The target was the bacterial endoribonuclease YbeY: MKVWLNQRQRGRRVSKKLVTSVLRRVFESENRDGEISILFLDDNGILKLNRKYRGIERPTDVLSFALNQGDFPDPQPEMWGDIVISVETAARQAVEAGDSFEDEITRLLVHGALHLLGYDHERSKKDAARMRRMEWKIISSMEKD

The starting antibody Fv, numbered sequentially along each chain, was: VH: QVQLQESGAEVMKPGASVKISCKATGYIHFPYIMEWVKQRPGHGLEWIGEIIPAFEDTYYNEKFKGKATFTADTSSNTAYMQLSSLTSEDSAVYYCARILDEIFYWGQGTTLTVSS VL: DIELTQSPATLSVTPGDSVSLSCRASQSISDYLHWYQQKSHESPRLLIKYASTLESGIPSRFSGSGSGTDFTLSINSVETEDFGMYFCQQAYDLPLTFGGGTKLEIK

Structure prediction before any mutation:
Amino acid sequence: MKVWLNQRQRGRRVSKKLVTSVLRRVFESENRDGEISILFLDDNGILKLNRKYRGIERPTDVLSFALNQGDFPDPQPEMWGDIVISVETAARQAVEAGDSFEDEITRLLVHGALHLLGYDHERSKKDAARMRRMEWKIISSMEKD
Amino acid sequence: QVQLQESGAEVMKPGASVKISCKATGYIHFPYIMEWVKQRPGHGLEWIGEIIPAFEDTYYNEKFKGKATFTADTSSNTAYMQLSSLTSEDSAVYYCARILDEIFYWGQGTTLTVSS
Amino acid sequence: DIELTQSPATLSVTPGDSVSLSCRASQSISDYLHWYQQKSHESPRLLIKYASTLESGIPSRFSGSGSGTDFTLSINSVETEDFGMYFCQQAYDLPLTFGGGTKLEIK
Repeated sequence: MKVWLNQRQRGRRVSKKLVTSVLRRVFESENRDGEISILFLDDNGILKLNRKYRGIERPTDVLSFALNQGDFPDPQPEMWGDIVISVETAARQAVEAGDSFEDEITRLLVHGALHLLGYDHERSKKDAARMRRMEWKIISSMEKD
Repeated sequence: QVQLQESGAEVMKPGASVKISCKATGYIHFPYIMEWVKQRPGHGLEWIGEIIPAFEDTYYNEKFKGKATFTADTSSNTAYMQLSSLTSEDSAVYYCARILDEIFYWGQGTTLTVSS
Repeated sequence: DIELTQSPATLSVTPGDSVSLSCRASQSISDYLHWYQQKSHESPRLLIKYASTLESGIPSRFSGSGSGTDFTLSINSVETEDFGMYFCQQAYDLPLTFGGGTKLEIK
């Protein structure tokens, strides 16, 4: 699993070791391999992307840009796509949930990676439930390690 | 790996504009970030700014606002820096660099000479 | 912005000498510091990443140490190919900044 990481937020850095370990766990659980890129931003940075690519005039916690989409996706593409995360939103969500910042980053990475793998939480209640179950399964597996 | 090839040396007159190119070859992915750095003898390395080519999102050092303008052509994987209203102070080597894990990976540099 | 102060500005040595180059940050940057070498008419080359990790292909006579605000690049038994400029770069916060450099020259 090749992970490309860039950070453009002010202040707090996110460990590349954390990012890599989380993404490896997600892709191993799905019996997949390949390359993925991660970009950390602040709220203003991710707002620009959310506006440009989703038409939504507000920050969000995570965006995914999947390269492996369509009716017949490649089961093992070389490059899966990109995950973009607001560290400012992640920090606020961690406080609200009573979790560590690293726990919230982990949750967002798992969520973004499952989107790159073809999971969809917006199409139906059934798809959303399936994605949440997989998120919980993967996160729980890392906590037992 | 990504390799960076800058345009060749330029000799310009004061008041002119110049456009320096930086072509990336090899594997390029969506959040690719291109940095621009100026180096003059006795002034070290000066960060000019950056562009994320996929978004055309730019950030400039205040010192270079109005002097430098970044653009990119994602179809050719080429980033550009235009320098305007050239003076002798603009004579320098200009580097493009990609940034990965907050480490600069440098092109070969473009020498600009502004003759007085 | 985080300022990086390198000292000395120039270091004159004979091949075979061992030397240390200093980089001091204006605030704590943990170990988010990189060292580059730049020879005459060349682009910078990464030597040390994250204060102390030697880049692949760099000779073992180079080493880095420090954390927080004070960092050192050491060259054990300088060779003639080592003369040139040395820069530190902080990777802790934006904008990313460089030290003023240390010129290593033959005595």

All structures and outcomes described here came from a model's predictions, and none was measured in an experiment.

The first step combined heavy-chain p.Arg98Asp with light-chain p.Tyr92Lys, and predicted binding was far weaker. Heavy-chain Arg98, in CDR-H3, had made no steady contact with the target, while the backbone of light-chain Tyr92, in CDR-L3, had hydrogen-bonded to target Arg13. The variant could not be placed on YbeY with confidence. Reversing a charge may have disturbed CDR-H3, or the lysine may have been repelled by Arg13, but the effects could not be separated.

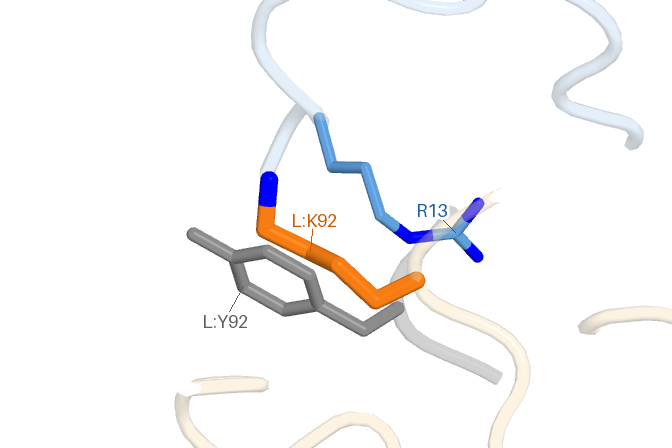
Light-chain p.Tyr92Lys is shown near target Arg13, with the old side chain in gray, the new one in orange and target residues in blue. Here and below, any dashes link polar atoms that lie close in one sampled model; the text follows the consensus of the predictions, so the two can differ.

Heavy-chain p.Glu102Tyr and light-chain p.Tyr32Ile came next, and by the model the pair was much less likely to bind. In the parent, still the starting design, Glu102 of CDR-H3 formed a salt bridge with target Arg8 and a hydrogen bond to the backbone of target Gln7. Tyr32 of CDR-L1 lay against target Arg13. No reliable binding arrangement emerged after the change. Losing either the charge or the aromatic ring could have been responsible.

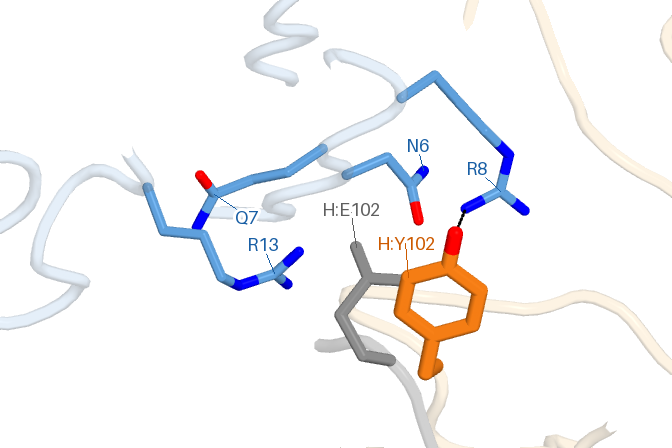
Heavy-chain p.Glu102Tyr is shown with target Asn6, Gln7, Arg8 and Arg13.

With heavy-chain p.Ile99Leu and light-chain p.Leu96Asp, predicted binding became stronger. Ile99, in CDR-H3, had rested against target Arg8. Leucine kept that contact, packed against target Asn6 too, and made a backbone hydrogen bond to it. In CDR-L3, Leu96 had lacked a steady partner, whereas Asp96 formed a salt bridge with Arg8.

A carboxylate suits an arginine's positive charge, and moving the side-chain branch away from the backbone may have let heavy-chain residue 99 settle closer. Neither substitution could take the credit alone. Both were carried forward in the new parent.

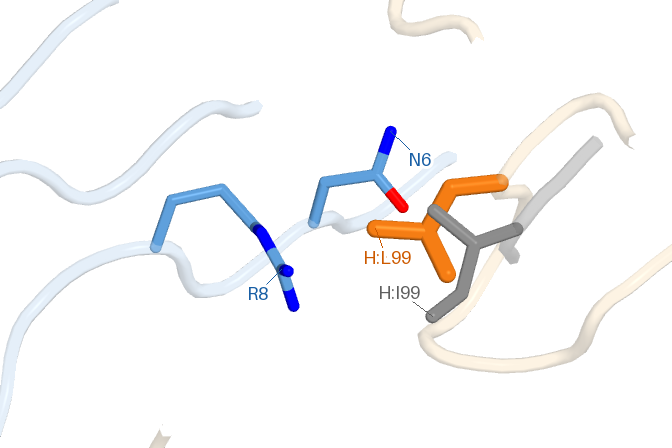
Heavy-chain p.Ile99Leu is shown with target Asn6 and Arg8.

Light-chain p.Leu94Ser weakened predicted binding. This CDR-L3 leucine had packed against Arg8 and Arg10 in a target loop, and its backbone had hydrogen-bonded to Arg10. Serine held no lasting contact, and neighboring light-chain Asp93 lost its hydrogen bond to the backbone of target Gly11. Arginine has a hydrocarbon stem beneath its charged tip, and leucine probably covered those stems in a way that a small polar residue could not. The parent kept its leucine.

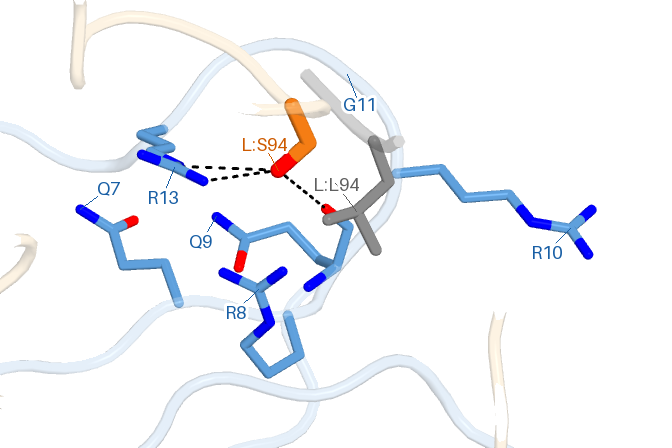
Light-chain p.Leu94Ser is shown with target Gln7, Arg8, Gln9, Arg10, Gly11 and Arg13.

The next step was heavy-chain p.Glu102Thr, which made the design far less likely to bind, by the model. The glutamate had packed against target Asn6 and Gln7, hydrogen-bonded to the Gln7 backbone and paired with Arg8. With threonine, the model found no convincing placement for the antibody. Since this substitution stood alone, it showed how much depended on Glu102. Neither threonine nor the earlier tyrosine carried a negative charge, suggesting that a carboxylate with glutamate's reach mattered here.

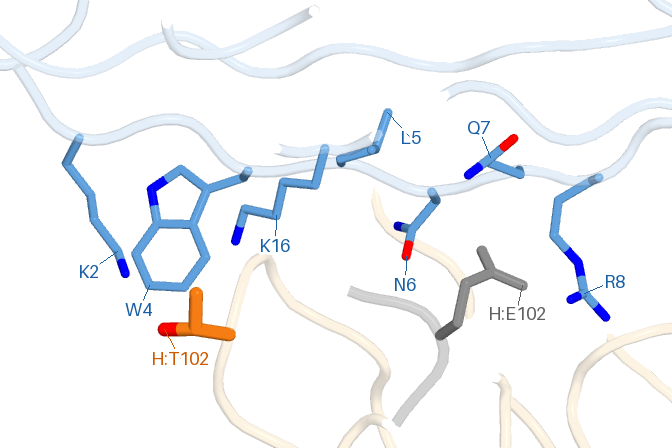
Heavy-chain p.Glu102Thr is shown with the variant laid onto the parent's pose, near target residues including Asn6, Gln7 and Arg8.

Predicted binding was much weaker when heavy-chain p.Tyr59Phe was paired with light-chain p.Tyr32His. Tyr59, in CDR-H2, had hydrogen-bonded to target Arg10, which phenylalanine, lacking the hydroxyl, only grazed. Histidine likewise made little contact with target Arg13, where Tyr32 had packed. Elsewhere, heavy-chain Glu35 lost its salt bridge to Arg8, and heavy-chain Glu102 lost its packing on Asn6 and its hydrogen bond to Gln7. The loosening thus spread beyond the substituted sites, though which substitution caused it was unclear. Neither was kept.

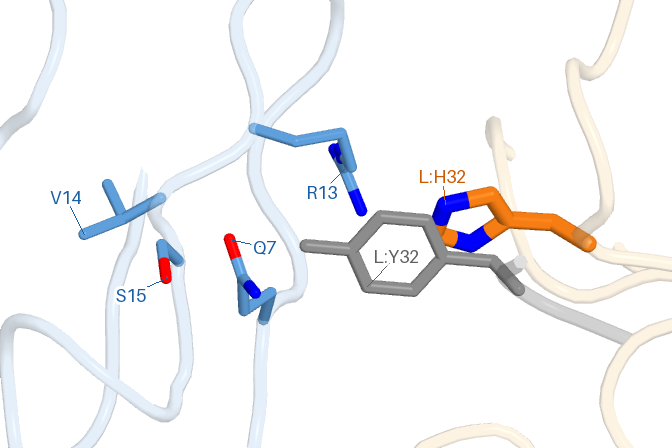
Light-chain p.Tyr32His is shown with target Gln7, Arg13, Val14 and Ser15.

Heavy-chain p.Glu35Gln together with p.Glu50Gln left predicted binding about the same. These glutamates, in CDR-H1 and CDR-H2, had each formed a salt bridge with target Arg8. The glutamines hydrogen-bonded to it instead, and Gln50 also packed against it. Neutral amides were apparently enough, perhaps because heavy-chain Glu102 and light-chain Asp96 still supplied negative charge. The parent stayed as it was.

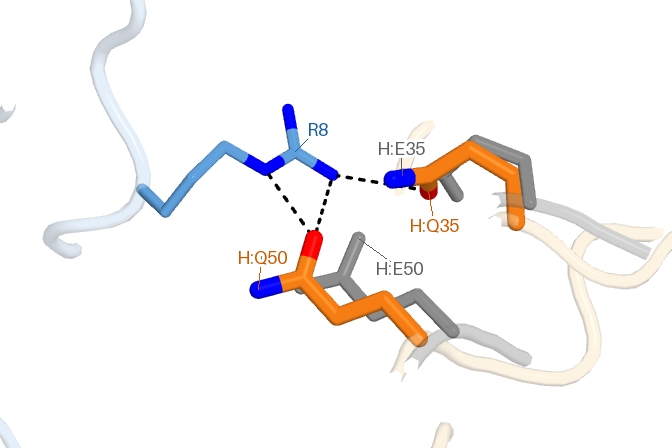
Heavy-chain p.Glu35Gln and p.Glu50Gln are shown around target Arg8.

After heavy-chain p.Asp57Tyr, the model judged the design more likely to bind. The CDR-H2 aspartate had formed a salt bridge with Lys48, on a target helix. Tyrosine gave that up and packed against Lys48, Gly45 of the same helix and Leu41 on a nearby strand. Glycine leaves room on a helix surface for a flat ring, and covering this largely nonpolar patch was probably worth more than the charge pair. This variant became the parent.

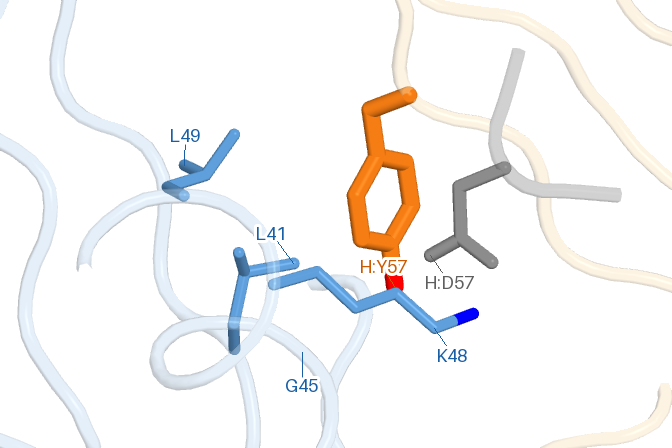
Heavy-chain p.Asp57Tyr is shown with target Leu41, Gly45, Lys48 and Leu49.

Heavy-chain p.Pro31Thr strengthened predicted binding. In the parent, this CDR-H1 proline simply packed against Asp82 on a target strand. Threonine packed against both Asp82 and Leu39, and hydrogen-bonded to Asp82 through its side chain and its backbone. Proline has neither a hydroxyl nor a backbone NH, so the gain plausibly came from offering donors to the aspartate.

Nearby, heavy-chain His29 gained packing and a hydrogen bond with target Ser37, and heavy-chain Phe30 packed against target Tyr53, although heavy-chain Phe55 lost contact with target Phe65 and Val84. The threonine was carried forward.

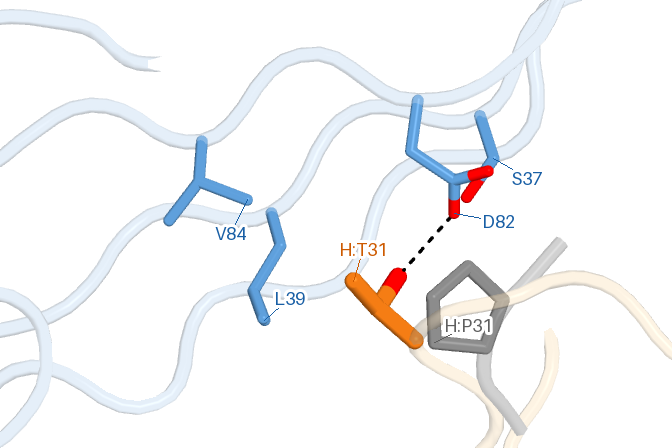
Heavy-chain p.Pro31Thr is shown with the old binder laid onto the new pose, beside target Ser37, Leu39, Asp82 and Val84.

Light-chain p.Asp93Gln made little difference to predicted binding. The CDR-L3 aspartate had formed a salt bridge with target Arg10 and a hydrogen bond to the Gly11 backbone, and glutamine kept neither. Meanwhile, heavy-chain Asp101 gained a backbone-to-backbone hydrogen bond with target Leu5. That may have compensated, or the lost contacts may have contributed little. The substitution was not adopted.

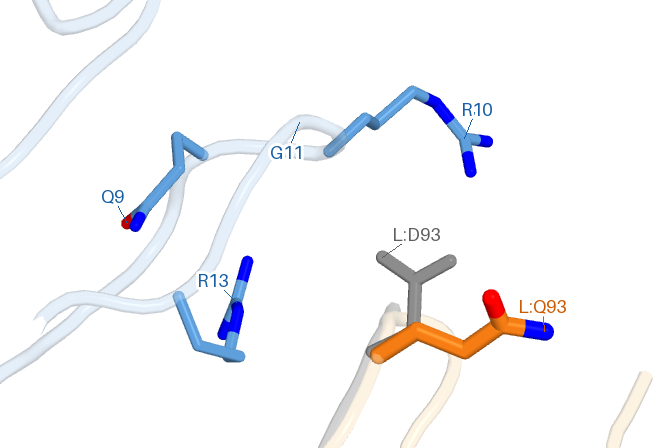
Light-chain p.Asp93Gln is shown with target Gln9, Arg10, Gly11 and Arg13.

With light-chain p.Tyr92Trp, the design was about as likely to bind as the parent, by the model. Like tyrosine, tryptophan packed against target Arg13 and hydrogen-bonded to it through the backbone. Light-chain Tyr32 lost its contact with Arg13, and heavy-chain Tyr59 and light-chain Asp93 lost their bonds to Arg10. The larger ring brought no net benefit, and the tyrosine stayed.

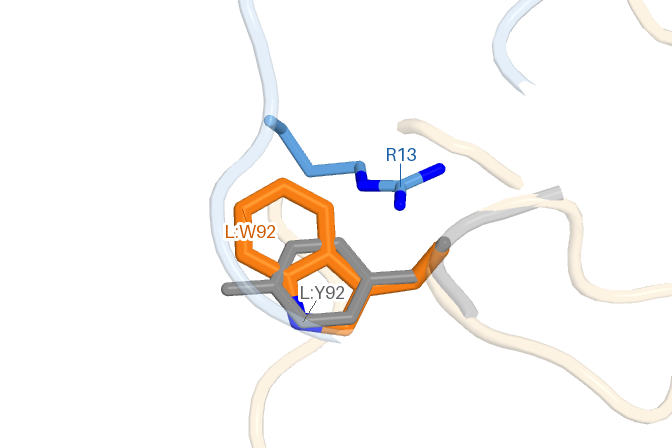
Light-chain p.Tyr92Trp is shown beside target Arg13.

Light-chain p.Tyr92Ile also left predicted binding essentially unchanged, and the parent was retained. Isoleucine preserved the packing and the backbone hydrogen bond with target Arg13, so an aromatic ring seemed unnecessary. The contacts of light-chain Tyr32 with Arg13 and heavy-chain Tyr59 with Arg10 again disappeared without evident cost. Bulky, uncharged residues appeared interchangeable at this position, while the earlier lysine had been tried only alongside another substitution.

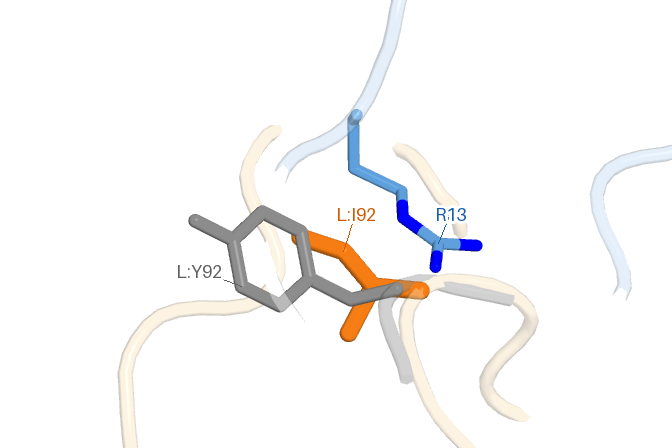
Light-chain p.Tyr92Ile is shown beside target Arg13.

Combining heavy-chain p.Tyr57Glu and p.Tyr59Trp gave weaker predicted binding. Where Tyr57 had covered target Leu41, Gly45 and Lys48, glutamate packed only against Lys48 and formed no salt bridge. Trp59 lost the hydrogen bond to target Arg10 and found no steady replacement. The result fitted the earlier preference for a ring over an acid at heavy-chain position 57, although the tryptophan could have contributed. Both substitutions were discarded.

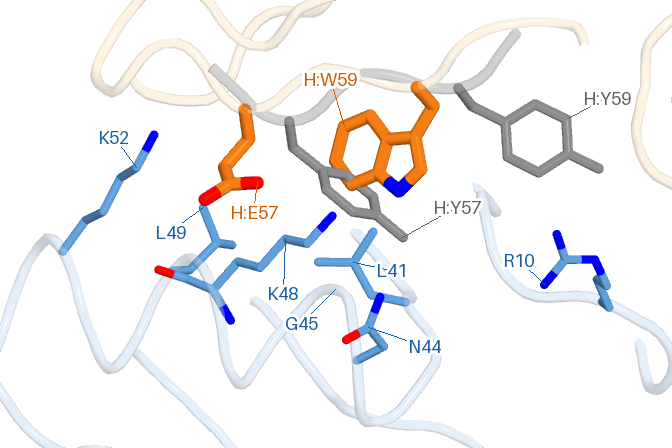
Heavy-chain p.Tyr57Glu and p.Tyr59Trp are shown with target residues including Arg10, Leu41, Gly45 and Lys48.

Predicted binding held roughly level with heavy-chain p.Glu35Gly. Removing the side chain removed its salt bridge to target Arg8, and glycine made no steady contact. Light-chain Asp93 also switched its salt bridge from target Arg10 to Arg13. Together with the glutamine result, this suggested that Glu35 was dispensable while other acids surrounded Arg8. The parent was unchanged.

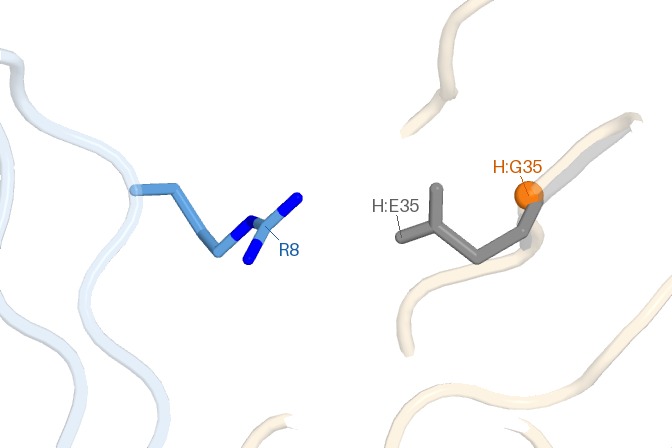
Heavy-chain p.Glu35Gly is shown near target Arg8.

Heavy-chain p.Leu100Phe produced no clear change in predicted binding. In CDR-H3, leucine and phenylalanine both packed against Trp4 on a target strand. Neighboring heavy-chain Asp101 lost its packing against Trp4, but gained packing against target Lys16 and a backbone hydrogen bond with Leu5. Either hydrophobic side chain seemed adequate for the tryptophan, and leucine was retained.

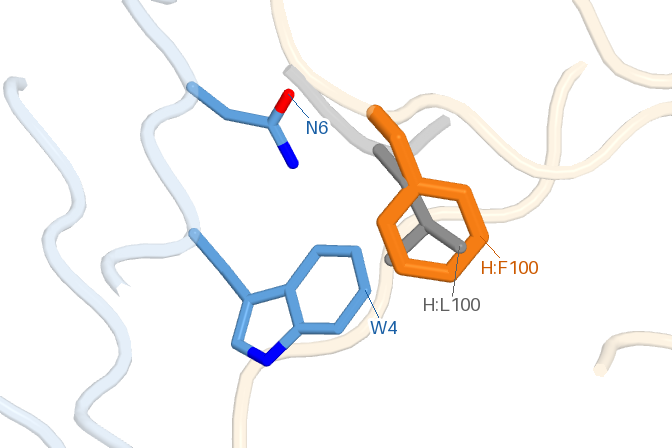
Heavy-chain p.Leu100Phe is shown with target Trp4 and Asn6.

The best design overall carried heavy-chain p.Pro31Thr, p.Asp57Tyr and p.Ile99Leu, with light-chain p.Leu96Asp. Its predicted binding was far stronger than that of the starting antibody, and its interface was modelled with confidence.

Its sequence was: VH: QVQLQESGAEVMKPGASVKISCKATGYIHFTYIMEWVKQRPGHGLEWIGEIIPAFEYTYYNEKFKGKATFTADTSSNTAYMQLSSLTSEDSAVYYCARLLDEIFYWGQGTTLTVSS VL: DIELTQSPATLSVTPGDSVSLSCRASQSISDYLHWYQQKSHESPRLLIKYASTLESGIPSRFSGSGSGTDFTLSINSVETEDFGMYFCQQAYDLPDTFGGGTKLEIK

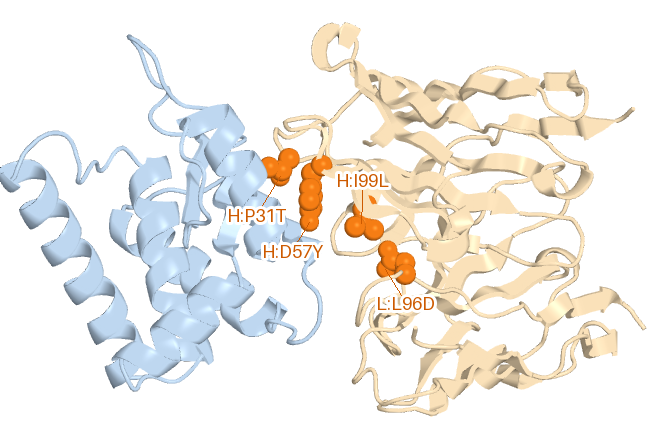
The whole final complex is shown with the target in pale blue, the binder in pale orange and the side chains that differ from the start as orange spheres.

Taken together, the predictions favored a binder that surrounded target Arg8 with both negative charge and nonpolar packing. Heavy-chain Glu102 was the clearest requirement, and light-chain Leu94 was preferred to serine against Arg8 and Arg10. Heavy-chain Leu99 and light-chain Asp96 helped as a pair. Farther along the interface, the model favored an aromatic ring at heavy-chain position 57, over target Leu41, Gly45 and Lys48, and a small hydrogen-bond donor at heavy-chain position 31, facing target Asp82.

There was more freedom at heavy-chain position 100 and light-chain position 92, where the bulky hydrophobic alternatives served about equally, and the charges at heavy-chain positions 35 and 50 and light-chain position 93 appeared optional. The predictions argued against removing the carboxylate of heavy-chain Glu102, putting a small polar residue in place of light-chain Leu94, or returning an acid to heavy-chain position 57. They also gave reason for caution with heavy-chain Arg98 and Tyr59 and light-chain Tyr32, which were changed only in paired substitutions, always with weaker predicted binding.